# Side-chain swaps in a nanobody against a glutaredoxin domain-containing protein

The target is a glutaredoxin domain-containing protein from Planctomycetota: MNPTGELLVFTQETCPKCDEAKKKLKAAGMEYKEIRVDTIEGRAEFALHISSINTTPAFYYNGAEYRKVEDVLKQRGK

The starting nanobody, numbered sequentially along its chain: QVQLQESGGGLVQPGGSLRLSCAASGLTFPIYSASWYRQAPGKERELVATTTSSSGSAQYADSVKGRFTISRDNAKNTVSLQMNSLKPEDTAVYYCNLLVDEYDGGRFYWGQGTQVTVSS

Structure prediction before any mutation:
């Protein structure tokens, strides 16, 4: 099975860049699962997927991690 | 540069207590969230305790609830983990992790780790 990888968006509760990224994803019609890294479950999920990015927001899509929402949007339709 | 220094690890008997500390230096932005991870030999690193940003309240792994307490002193940029009723399965290297609120996003910093050994 190869679902298009679920887009994971790692955020924190108070994060203007996270809010901006979510608005851009919504406007582009790109569905995502938001994972709050200020919870124990979210920090565990972050550690499973993100190895080189040490900032929020962070993105995981189709087996790759991304630092910028714009780079994730470029993967749409590929 | 931001540096984290962990201390307080050591050898303790089952049922004993230890208090870990994590002191941050070079920090120019406020700490948003603080966490403790641990890694036992041959196992993946696991999150043990974390603060929440909005209330300063804490969340814990089920295996340590009621025994461990995370606390922080924002004026001194210090995070602590009080570990009570220690068990042999708590044996691990414990790592401090800080999520720092830089500009309009966050950044993670890690400590070097401190060994905790619980053995009879």
């Amino acid at each position: 099975m190869n679902p298009t990888g679920e887009l994971l968006v790692f955020t924190q509760e108070t994060c203007p860049k996270c809010d901006e990224a979510k608005k851009k994803l919504k406007a582009a019609g790109m569905e995502y699962k938001e994972i709050r890294v200020d919870t124990i479950e979210g920090r565990a999920e972050f550690a499973l997927h993100i190895s080189s990015i040490n900032t929020t927001p962070a993105f995981y899509y189709n087996g790759a991690e991304y630092r910028k929402v714009e780079d994730v949007l470029k993967q749409r339709g590929k | 540069q931001v540096q984290l220094q962990e201390s307080g690890g050591g050898l303790v008997q089952p049922g004993g207590s230890l208090r870990l500390s994590c002191a941050a230096s070079g920090l120019t932005f406020p700490i948003y969230s603080a966490s403790w991870y641990r890694q036992a030999p041959g196992k993946e690193r696991e999150l043990v305790a974390t603060t929440t940003s909005s209330s300063g309240s804490a969340q814990y792994a089920d295996s340590v609830k009621g025994r461990f307490t995370i606390s922080r002193d924002n004026a001194k940029n210090t995070v602590s983990l009080q570990m009570n009723s220690l068990k042999p399965e708590d044996t691990a290297v414990y790592y401090c992790n800080l999520l720092v609120d830089e500009y309009d996003g966050g950044r993670f910093y890690w400590g070097q780790g401190t060994q905790v050994t619980v053995s009879s």

All structures and effects on binding described here come from computer prediction rather than measurement.

## 1. Phe108 to Tyr

What happens when Phe108, in the binder's CDR3 loop, is swapped for Tyr?

Result: The variant is expected to be a weaker binder than the starting design, which remains the template, the best design so far. Phe108 nestles against the target's Val37, Arg43, Phe46, Asn54 and Thr56, and its backbone hydrogen-bonds to that of Asn54. The Tyr variant cannot be placed reliably, but its added hydroxyl may suit this partly nonpolar pocket poorly.

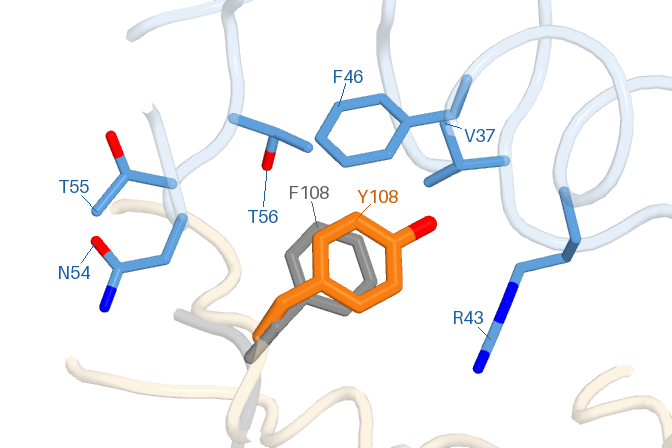
Phe108 to Tyr near target Val37, Arg43, Phe46 and Asn54, with the old side chain gray, the new one orange and the target's residues blue. Here and below, any dashes link polar atoms that lie close in one sampled model; a bond that most other predictions lack is treated as absent in the text.

## 2. Gly105 to Tyr

How does the binder fare with Gly105 to Tyr, also in CDR3?

Result: Expected binding is about the same, so the template stays. Gly105 only grazes the target's Cys15 and Thr56. The variant's position on the target is uncertain, leaving it unclear what the ring does.

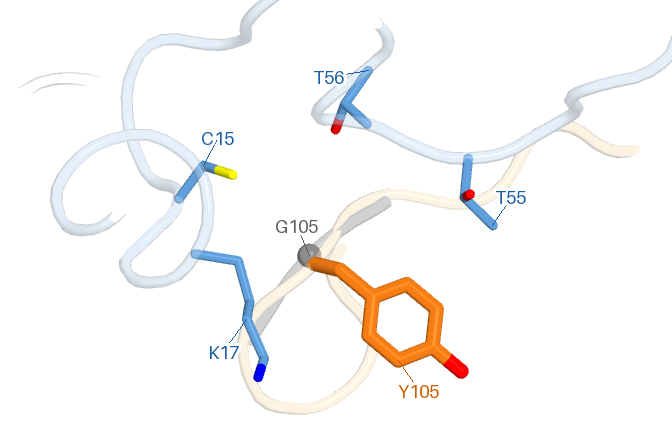
Gly105 to Tyr, with target Cys15, Lys17, Thr55 and Thr56.

## 3. Phe108 to Gln

What if Phe108 becomes Gln?

Result: A weaker binder is expected, and Phe stays. Again there is no dependable binding geometry. A flexible, polar amide is probably a poor substitute for a flat ring against the target's Val37 and Phe46.

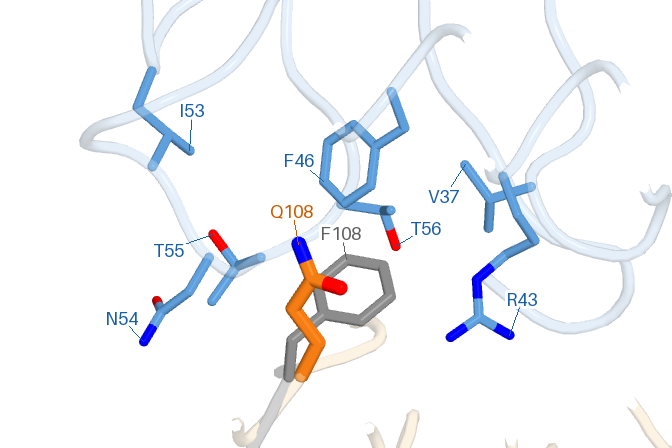
Phe108 to Gln among target Val37, Arg43, Phe46 and Asn54.

## 4. Ser35 to Tyr and Thr52 to Ser

What comes of pairing Ser35 to Tyr in CDR1 with Thr52 to Ser in CDR2?

Result: This design is expected to be a much stronger binder and becomes the template. Ser35 hydrogen-bonds to the target's Arg43, whereas Tyr35 lies against that arginine and reaches the backbone of Val37 with a hydrogen bond. Position 52 just brushes target Asp38 either way. The binder's Tyr37 also gains packing on Arg43, and its Arg107 a hydrogen bond to target Asn54. The contacts point toward Tyr35, but neither swap is tested alone.

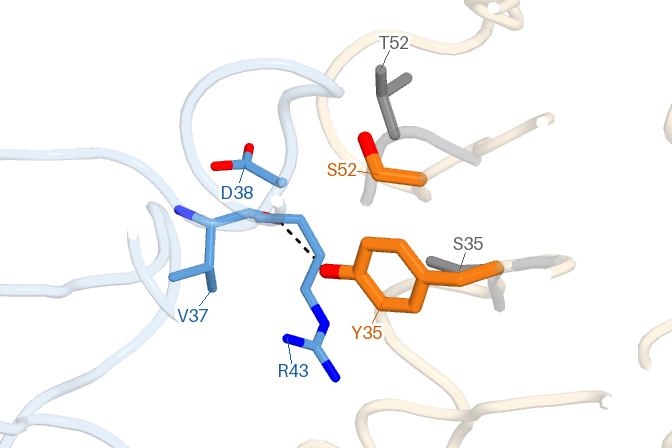
Ser35 to Tyr and Thr52 to Ser, with target Val37, Asp38 and Arg43.

## 5. Thr50 to Ile

What is the effect of Thr50 to Ile in CDR2?

Result: The swap is expected to make a stronger binder and is carried forward. Thr50 rests on the target's Ile40, while Ile50 extends across Asp38 and Thr39 as well. The larger, nonpolar side chain probably covers this surface better. Elsewhere, binder Tyr32 gains a hydrogen bond to the backbone of target Thr14, and binder Ser54 loses its bond to Glu13.

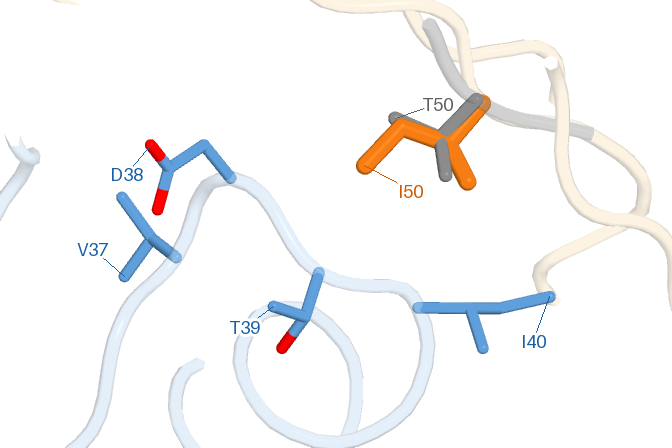
Thr50 to Ile beside target Asp38, Thr39 and Ile40.

## 6. Phe108 to Tyr

How does Phe108 to Tyr fare in the current template?

Result: Here the variant is expected to be a much weaker binder, and it is dropped. Tyr108 keeps the packing on target Arg43, Phe46 and Asn54 and the backbone bond to Asn54, but loses touch with Val37. Binder Tyr32 also loses its bond to the Thr14 backbone. The hydroxyl finds no hydrogen-bond partner on the target and may push the ring out of place.

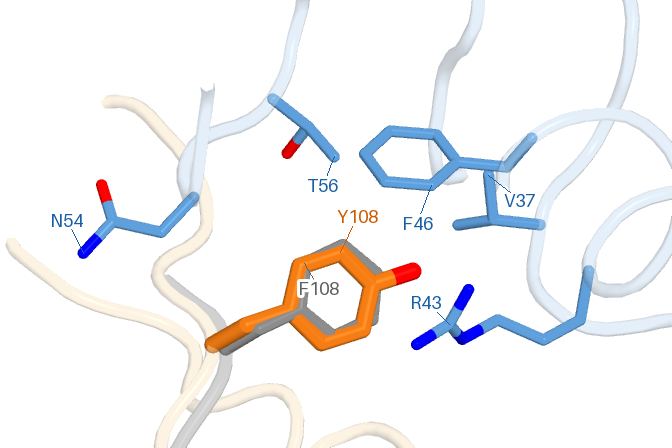
Phe108 to Tyr, with target Val37, Arg43, Phe46 and Asn54.

## 7. Asp104 to Gly

What follows from swapping CDR3's Asp104 for Gly?

Result: A stronger binder is expected, giving a new template. Asp104's packing on target Lys17 disappears, but the hydrogen bond between their backbones survives. Binder Tyr103 gains a bond from its backbone to Lys17, and Tyr32 now rests on target Thr14. Glycine can adopt backbone angles that other residues resist, which may let the loop settle better.

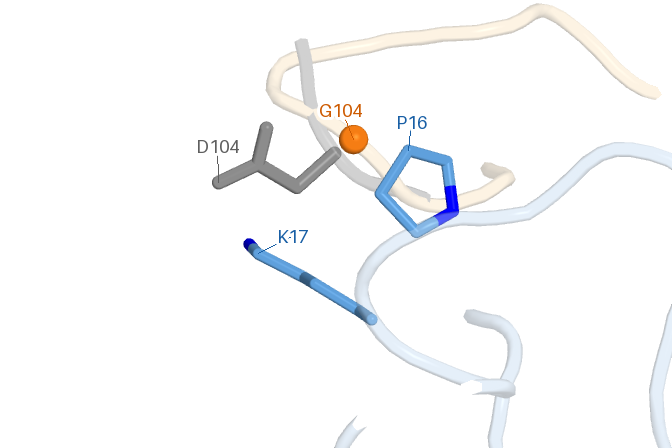
Asp104 to Gly next to target Pro16 and Lys17.

## 8. Ser53 to Gly

What does Ser53 to Gly do in CDR2?

Result: The variant is expected to be neither a stronger nor a weaker binder, and the template stands. Ser53 has no consistent contact with the target, and Gly53 only skims Asp38. The binder's neighboring Ser54 loses its hydrogen bond to Asp38, apparently at little cost.

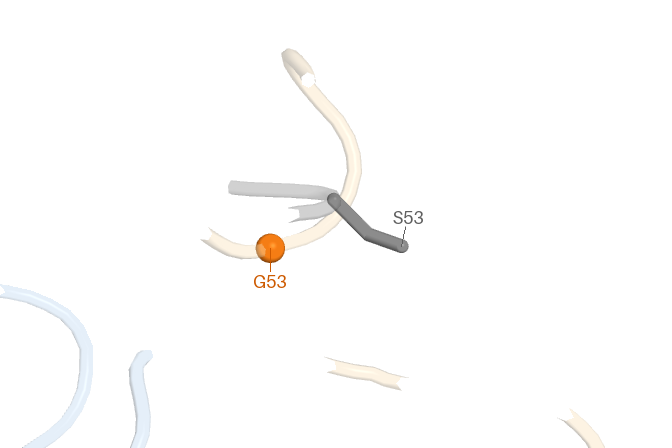
Ser53 to Gly, with no target residue near enough to be drawn.

## 9. Tyr32 to Asn and Ser53 to Gly

What if Tyr32 to Asn, in CDR1, accompanies Ser53 to Gly?

Result: Expected binding hardly moves, and neither swap is kept. Tyr32 lies against the target's Gln12, Thr14 and Asp38, hydrogen-bonding to Asp38 and the backbones of Glu13 and Thr14. Asn32 makes only glancing contact with Gln12 and Asp38. Position 53 stays clear of the target, and binder Ser54 again loses its Asp38 bond. The contacts do not explain why so much can go unmissed.

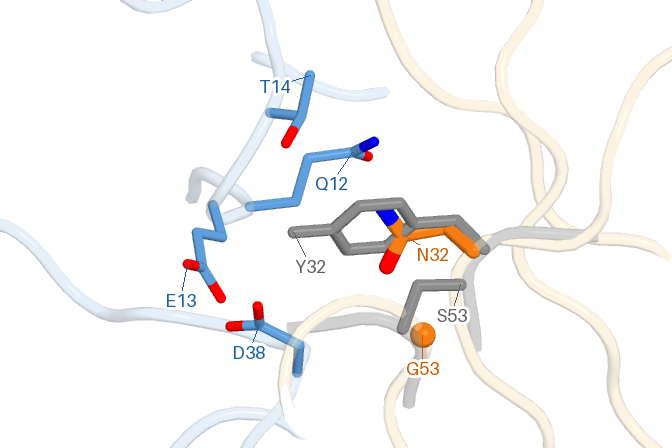
Tyr32 to Asn and Ser53 to Gly, with target Gln12, Glu13, Thr14 and Asp38.

## 10. Tyr103 to Gly

How does the design respond to Tyr103 to Gly in CDR3?

Result: It is expected to be a weaker binder, so Tyr103 stays. The hydrogen bond from its backbone to target Lys17 fades to a slight touch, although binder Ser54 gains a bond to Glu13. With glycines already at 104 to 106, another may leave the loop too floppy.

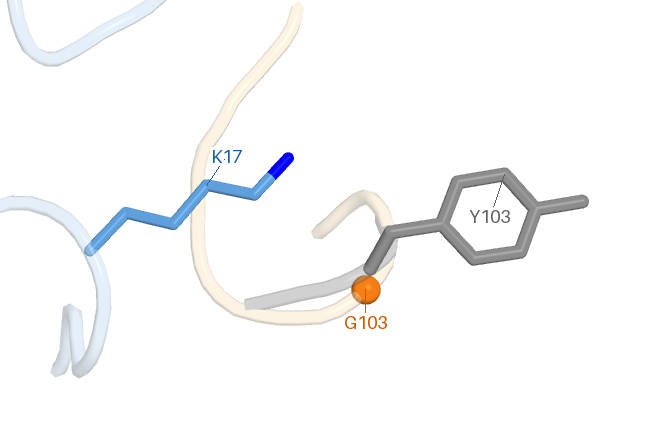
Tyr103 to Gly beside target Lys17.

## 11. Ile50 to Ala

What happens when the binder's Ile50 becomes Ala?

Result: The template remains, as Ala is expected to give a weaker binder. Ala50 still meets target Ile40 but no longer covers Asp38 or Thr39. Binder Tyr32 loses its packing on Thr14, Ser54 trades Asp38 for Glu13, and Arg107 gains a bond to target Asn54. Together with step 5, this suggests that nonpolar bulk matters at position 50.

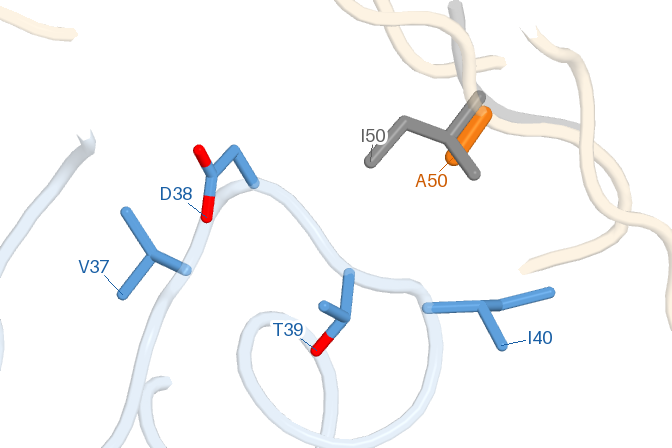
Ile50 to Ala, with target Asp38, Thr39 and Ile40.

## 12. Tyr32 to Asn

What does Tyr32 to Asn do by itself?

Result: Binding is expected to stay about level, and the template is unchanged. Of the tyrosine's network with target Gln12, Glu13, Thr14 and Asp38, Asn32 retains only the hydrogen bond to the Glu13 backbone. The ring appears to be dispensable.

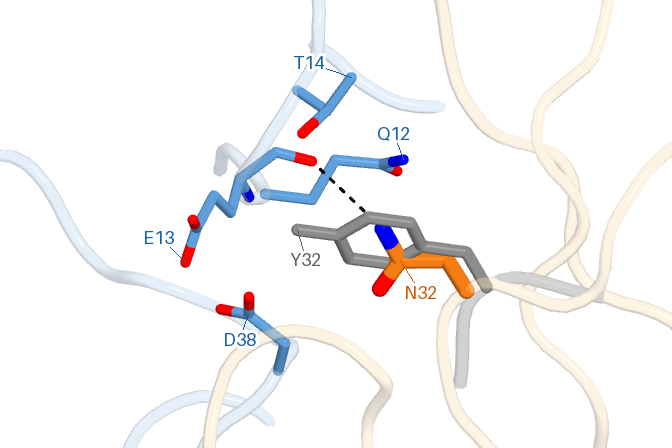
Tyr32 to Asn near target Gln12, Glu13, Thr14 and Asp38.

## 13. Asn97 to Ser and Leu99 to Gln

How do the CDR3 swaps Asn97 to Ser and Leu99 to Gln work together?

Result: The pair is expected to give a much weaker binder and is set aside. The shorter Ser97 loses Asn97's hydrogen bond to target Arg43. Gln99 keeps leucine's packing on Gln12 and adds hydrogen bonds to Gln12 and Thr56, while binder Asp101 loses its own bond to Gln12. Binder Ser54 picks up Glu13, and Phe108 picks up Thr56. Releasing Arg43 or making position 99 polar could each be costly, and this step cannot separate them.

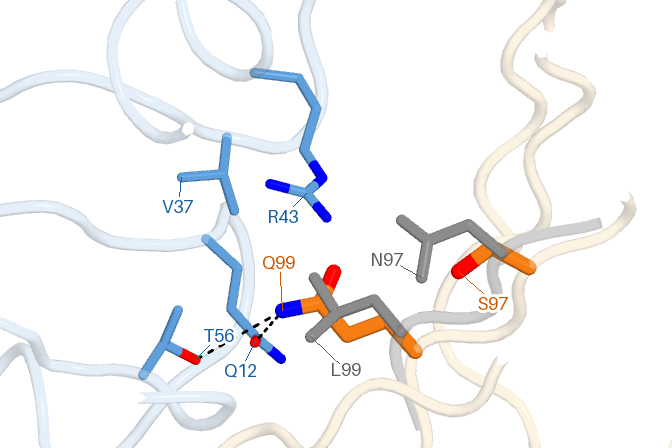
Asn97 to Ser and Leu99 to Gln, with target Gln12, Arg43 and Thr56.

## 14. Tyr35 to Glu and Leu99 to Tyr

What about Tyr35 to Glu in CDR1 with Leu99 to Tyr in CDR3?

Result: A far weaker binder is expected, and both swaps are discarded. In the template, Tyr35 engages the target's Val37 and Arg43, and Leu99 leans on Gln12. The variant has no trustworthy placement. Glu could in principle pair with Arg43, but it lacks the ring and sits near the acidic Asp38, while Tyr99 may be too bulky. Either could be responsible.

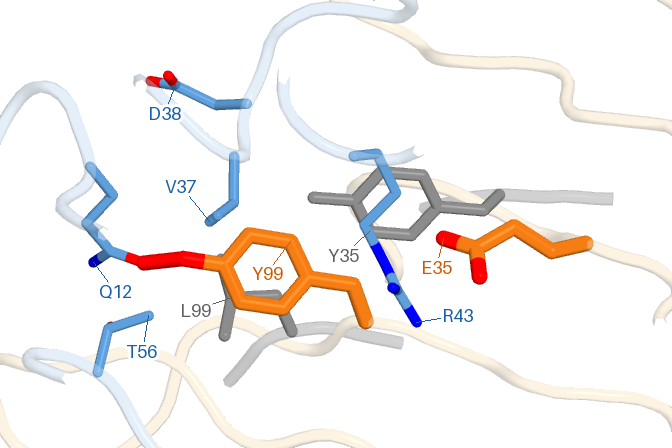
Tyr35 to Glu and Leu99 to Tyr, with target Gln12, Val37, Asp38 and Arg43.

## 15. Tyr103 to Trp

What changes when the binder's Tyr103 is swapped for Trp?

Result: The two designs are expected to bind about equally well, so Tyr stays. Trp103 makes the same hydrogen bond from its backbone to target Lys17. Since Gly loses that bond, the side chain may serve mainly to steady the loop, which either ring can do.

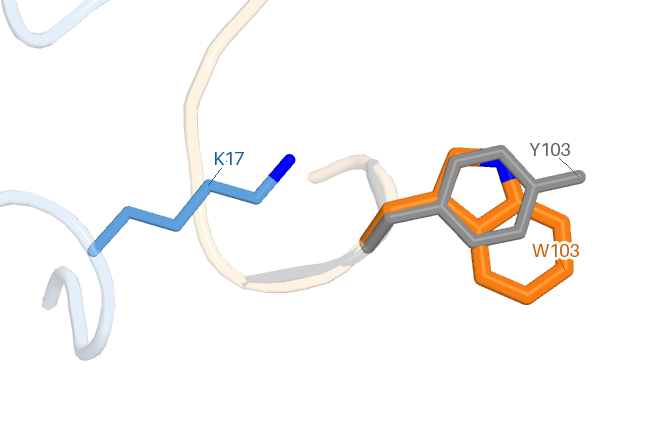
Tyr103 to Trp beside target Lys17.

## 16. Leu99 to Ile and Gly105 to Val

What results from combining Leu99 to Ile with Gly105 to Val in CDR3?

Result: This variant is expected to be a weaker binder and is not adopted. Ile99 meets target Gln12 as Leu does. Gly105 lightly touches Gln12, Cys15, Lys17 and Thr56, whereas Val105 presses on Lys17 and Thr55. Binder Phe108 gains packing on Thr55 and Thr56, but Tyr32 loses its hydrogen bonds. Those bonds seem dispensable in step 9, so their loss may simply reflect a shifted fit, which either branched side chain could cause.

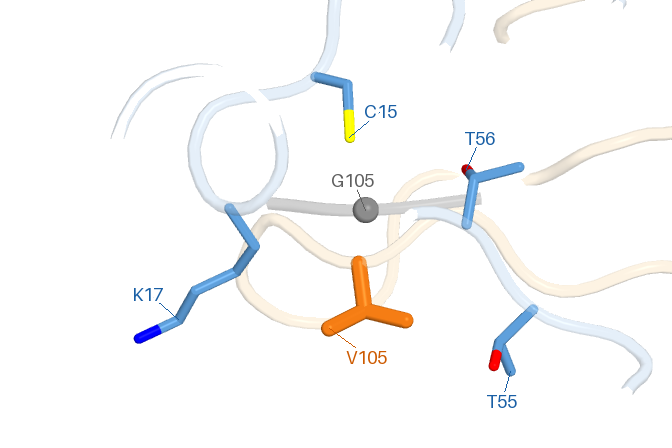
Leu99 to Ile and Gly105 to Val, in a view of position 105 with target Cys15, Lys17, Thr55 and Thr56.

## 17. Tyr32 to Ala

What is the outcome of Tyr32 to Ala in CDR1?

Result: No real change in binding is expected, and the template is retained. Ala32 gives up the tyrosine's packing and hydrogen bonds, keeping only a faint contact with target Gln12. As with Asn, this suggests that a residue with many contacts can still contribute little.

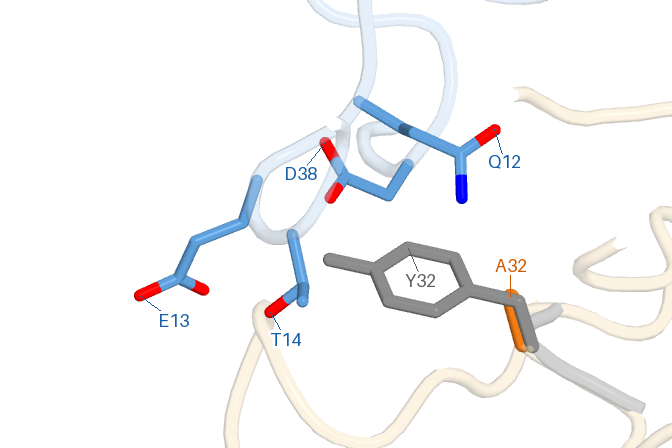
Tyr32 to Ala, with target Gln12, Glu13, Thr14 and Asp38.

## 18. Asp101 to Glu and Gly106 to Ser

How does the binder fare with Asp101 to Glu and Gly106 to Ser, both in CDR3?

Result: It is expected to be a much weaker binder, so neither swap is kept. Asp101 hydrogen-bonds to target Gln12, but the longer Glu101 holds no lasting contact. Ser106 preserves glycine's backbone bonds to Thr56 and adds a bond to Gln12, while binder Arg107 gains one to target Asn54. Losing the Asp101 bond or straining the loop at 106 might explain the drop, though neither swap is isolated.

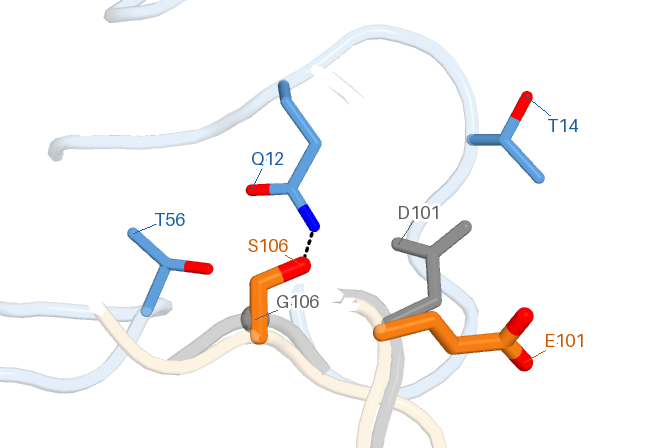
Asp101 to Glu and Gly106 to Ser, with target Gln12, Thr14 and Thr56.

## The final design

The best design overall is the template from step 7, carrying Ser35 to Tyr, Thr50 to Ile, Thr52 to Ser and Asp104 to Gly. Its interface is predicted with confidence, and it is expected to be a much stronger binder than the starting nanobody.

Final sequence: QVQLQESGGGLVQPGGSLRLSCAASGLTFPIYSAYWYRQAPGKERELVAITSSSSGSAQYADSVKGRFTISRDNAKNTVSLQMNSLKPEDTAVYYCNLLVDEYGGGRFYWGQGTQVTVSS

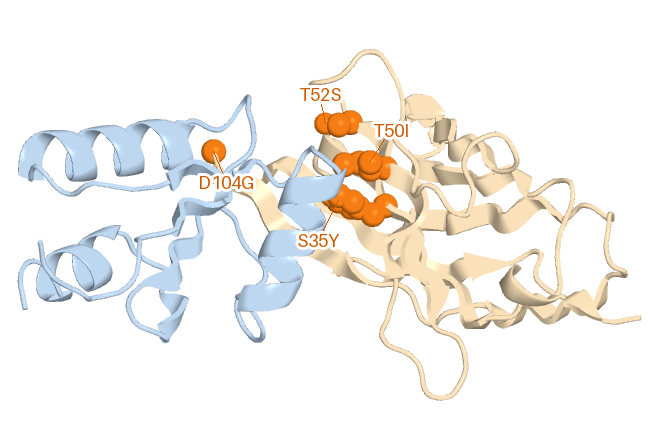
The final complex, with the target pale blue, the binder pale orange and the side chains that differ from the start as orange spheres.

## What does this target want from a binder?

The predictions favor close packing around the target's Val37 to Phe46. Binder position 108 does best with Phe, and position 50 with the nonpolar Ile rather than Thr or Ala. Tyr35, introduced alongside Ser52, offers a ring for target Arg43 and a hydroxyl for the Val37 backbone. The binder's Tyr37, Leu47 and Asn97 also surround Arg43, and its Gln59 holds target Ile40.

Along the rest of CDR3, the predictions favor a loop that can make backbone hydrogen bonds to target Lys17, Asn54 and Thr56, with Tyr or Trp at 103 and Gly at 104. Asn97, Leu99, Asp101 and Gly106 are safest left alone, although they were changed only in paired swaps. The evidence at 105 is inconclusive, while positions 32 and 53 tolerate smaller residues.

The swaps to avoid are Tyr or Gln at 108, Ala at 50, Gly at 103, and the pairs in steps 13, 14, 16 and 18. An added hydrogen bond is not enough to justify a swap, since variants that gain one can still be predicted to bind much more weakly.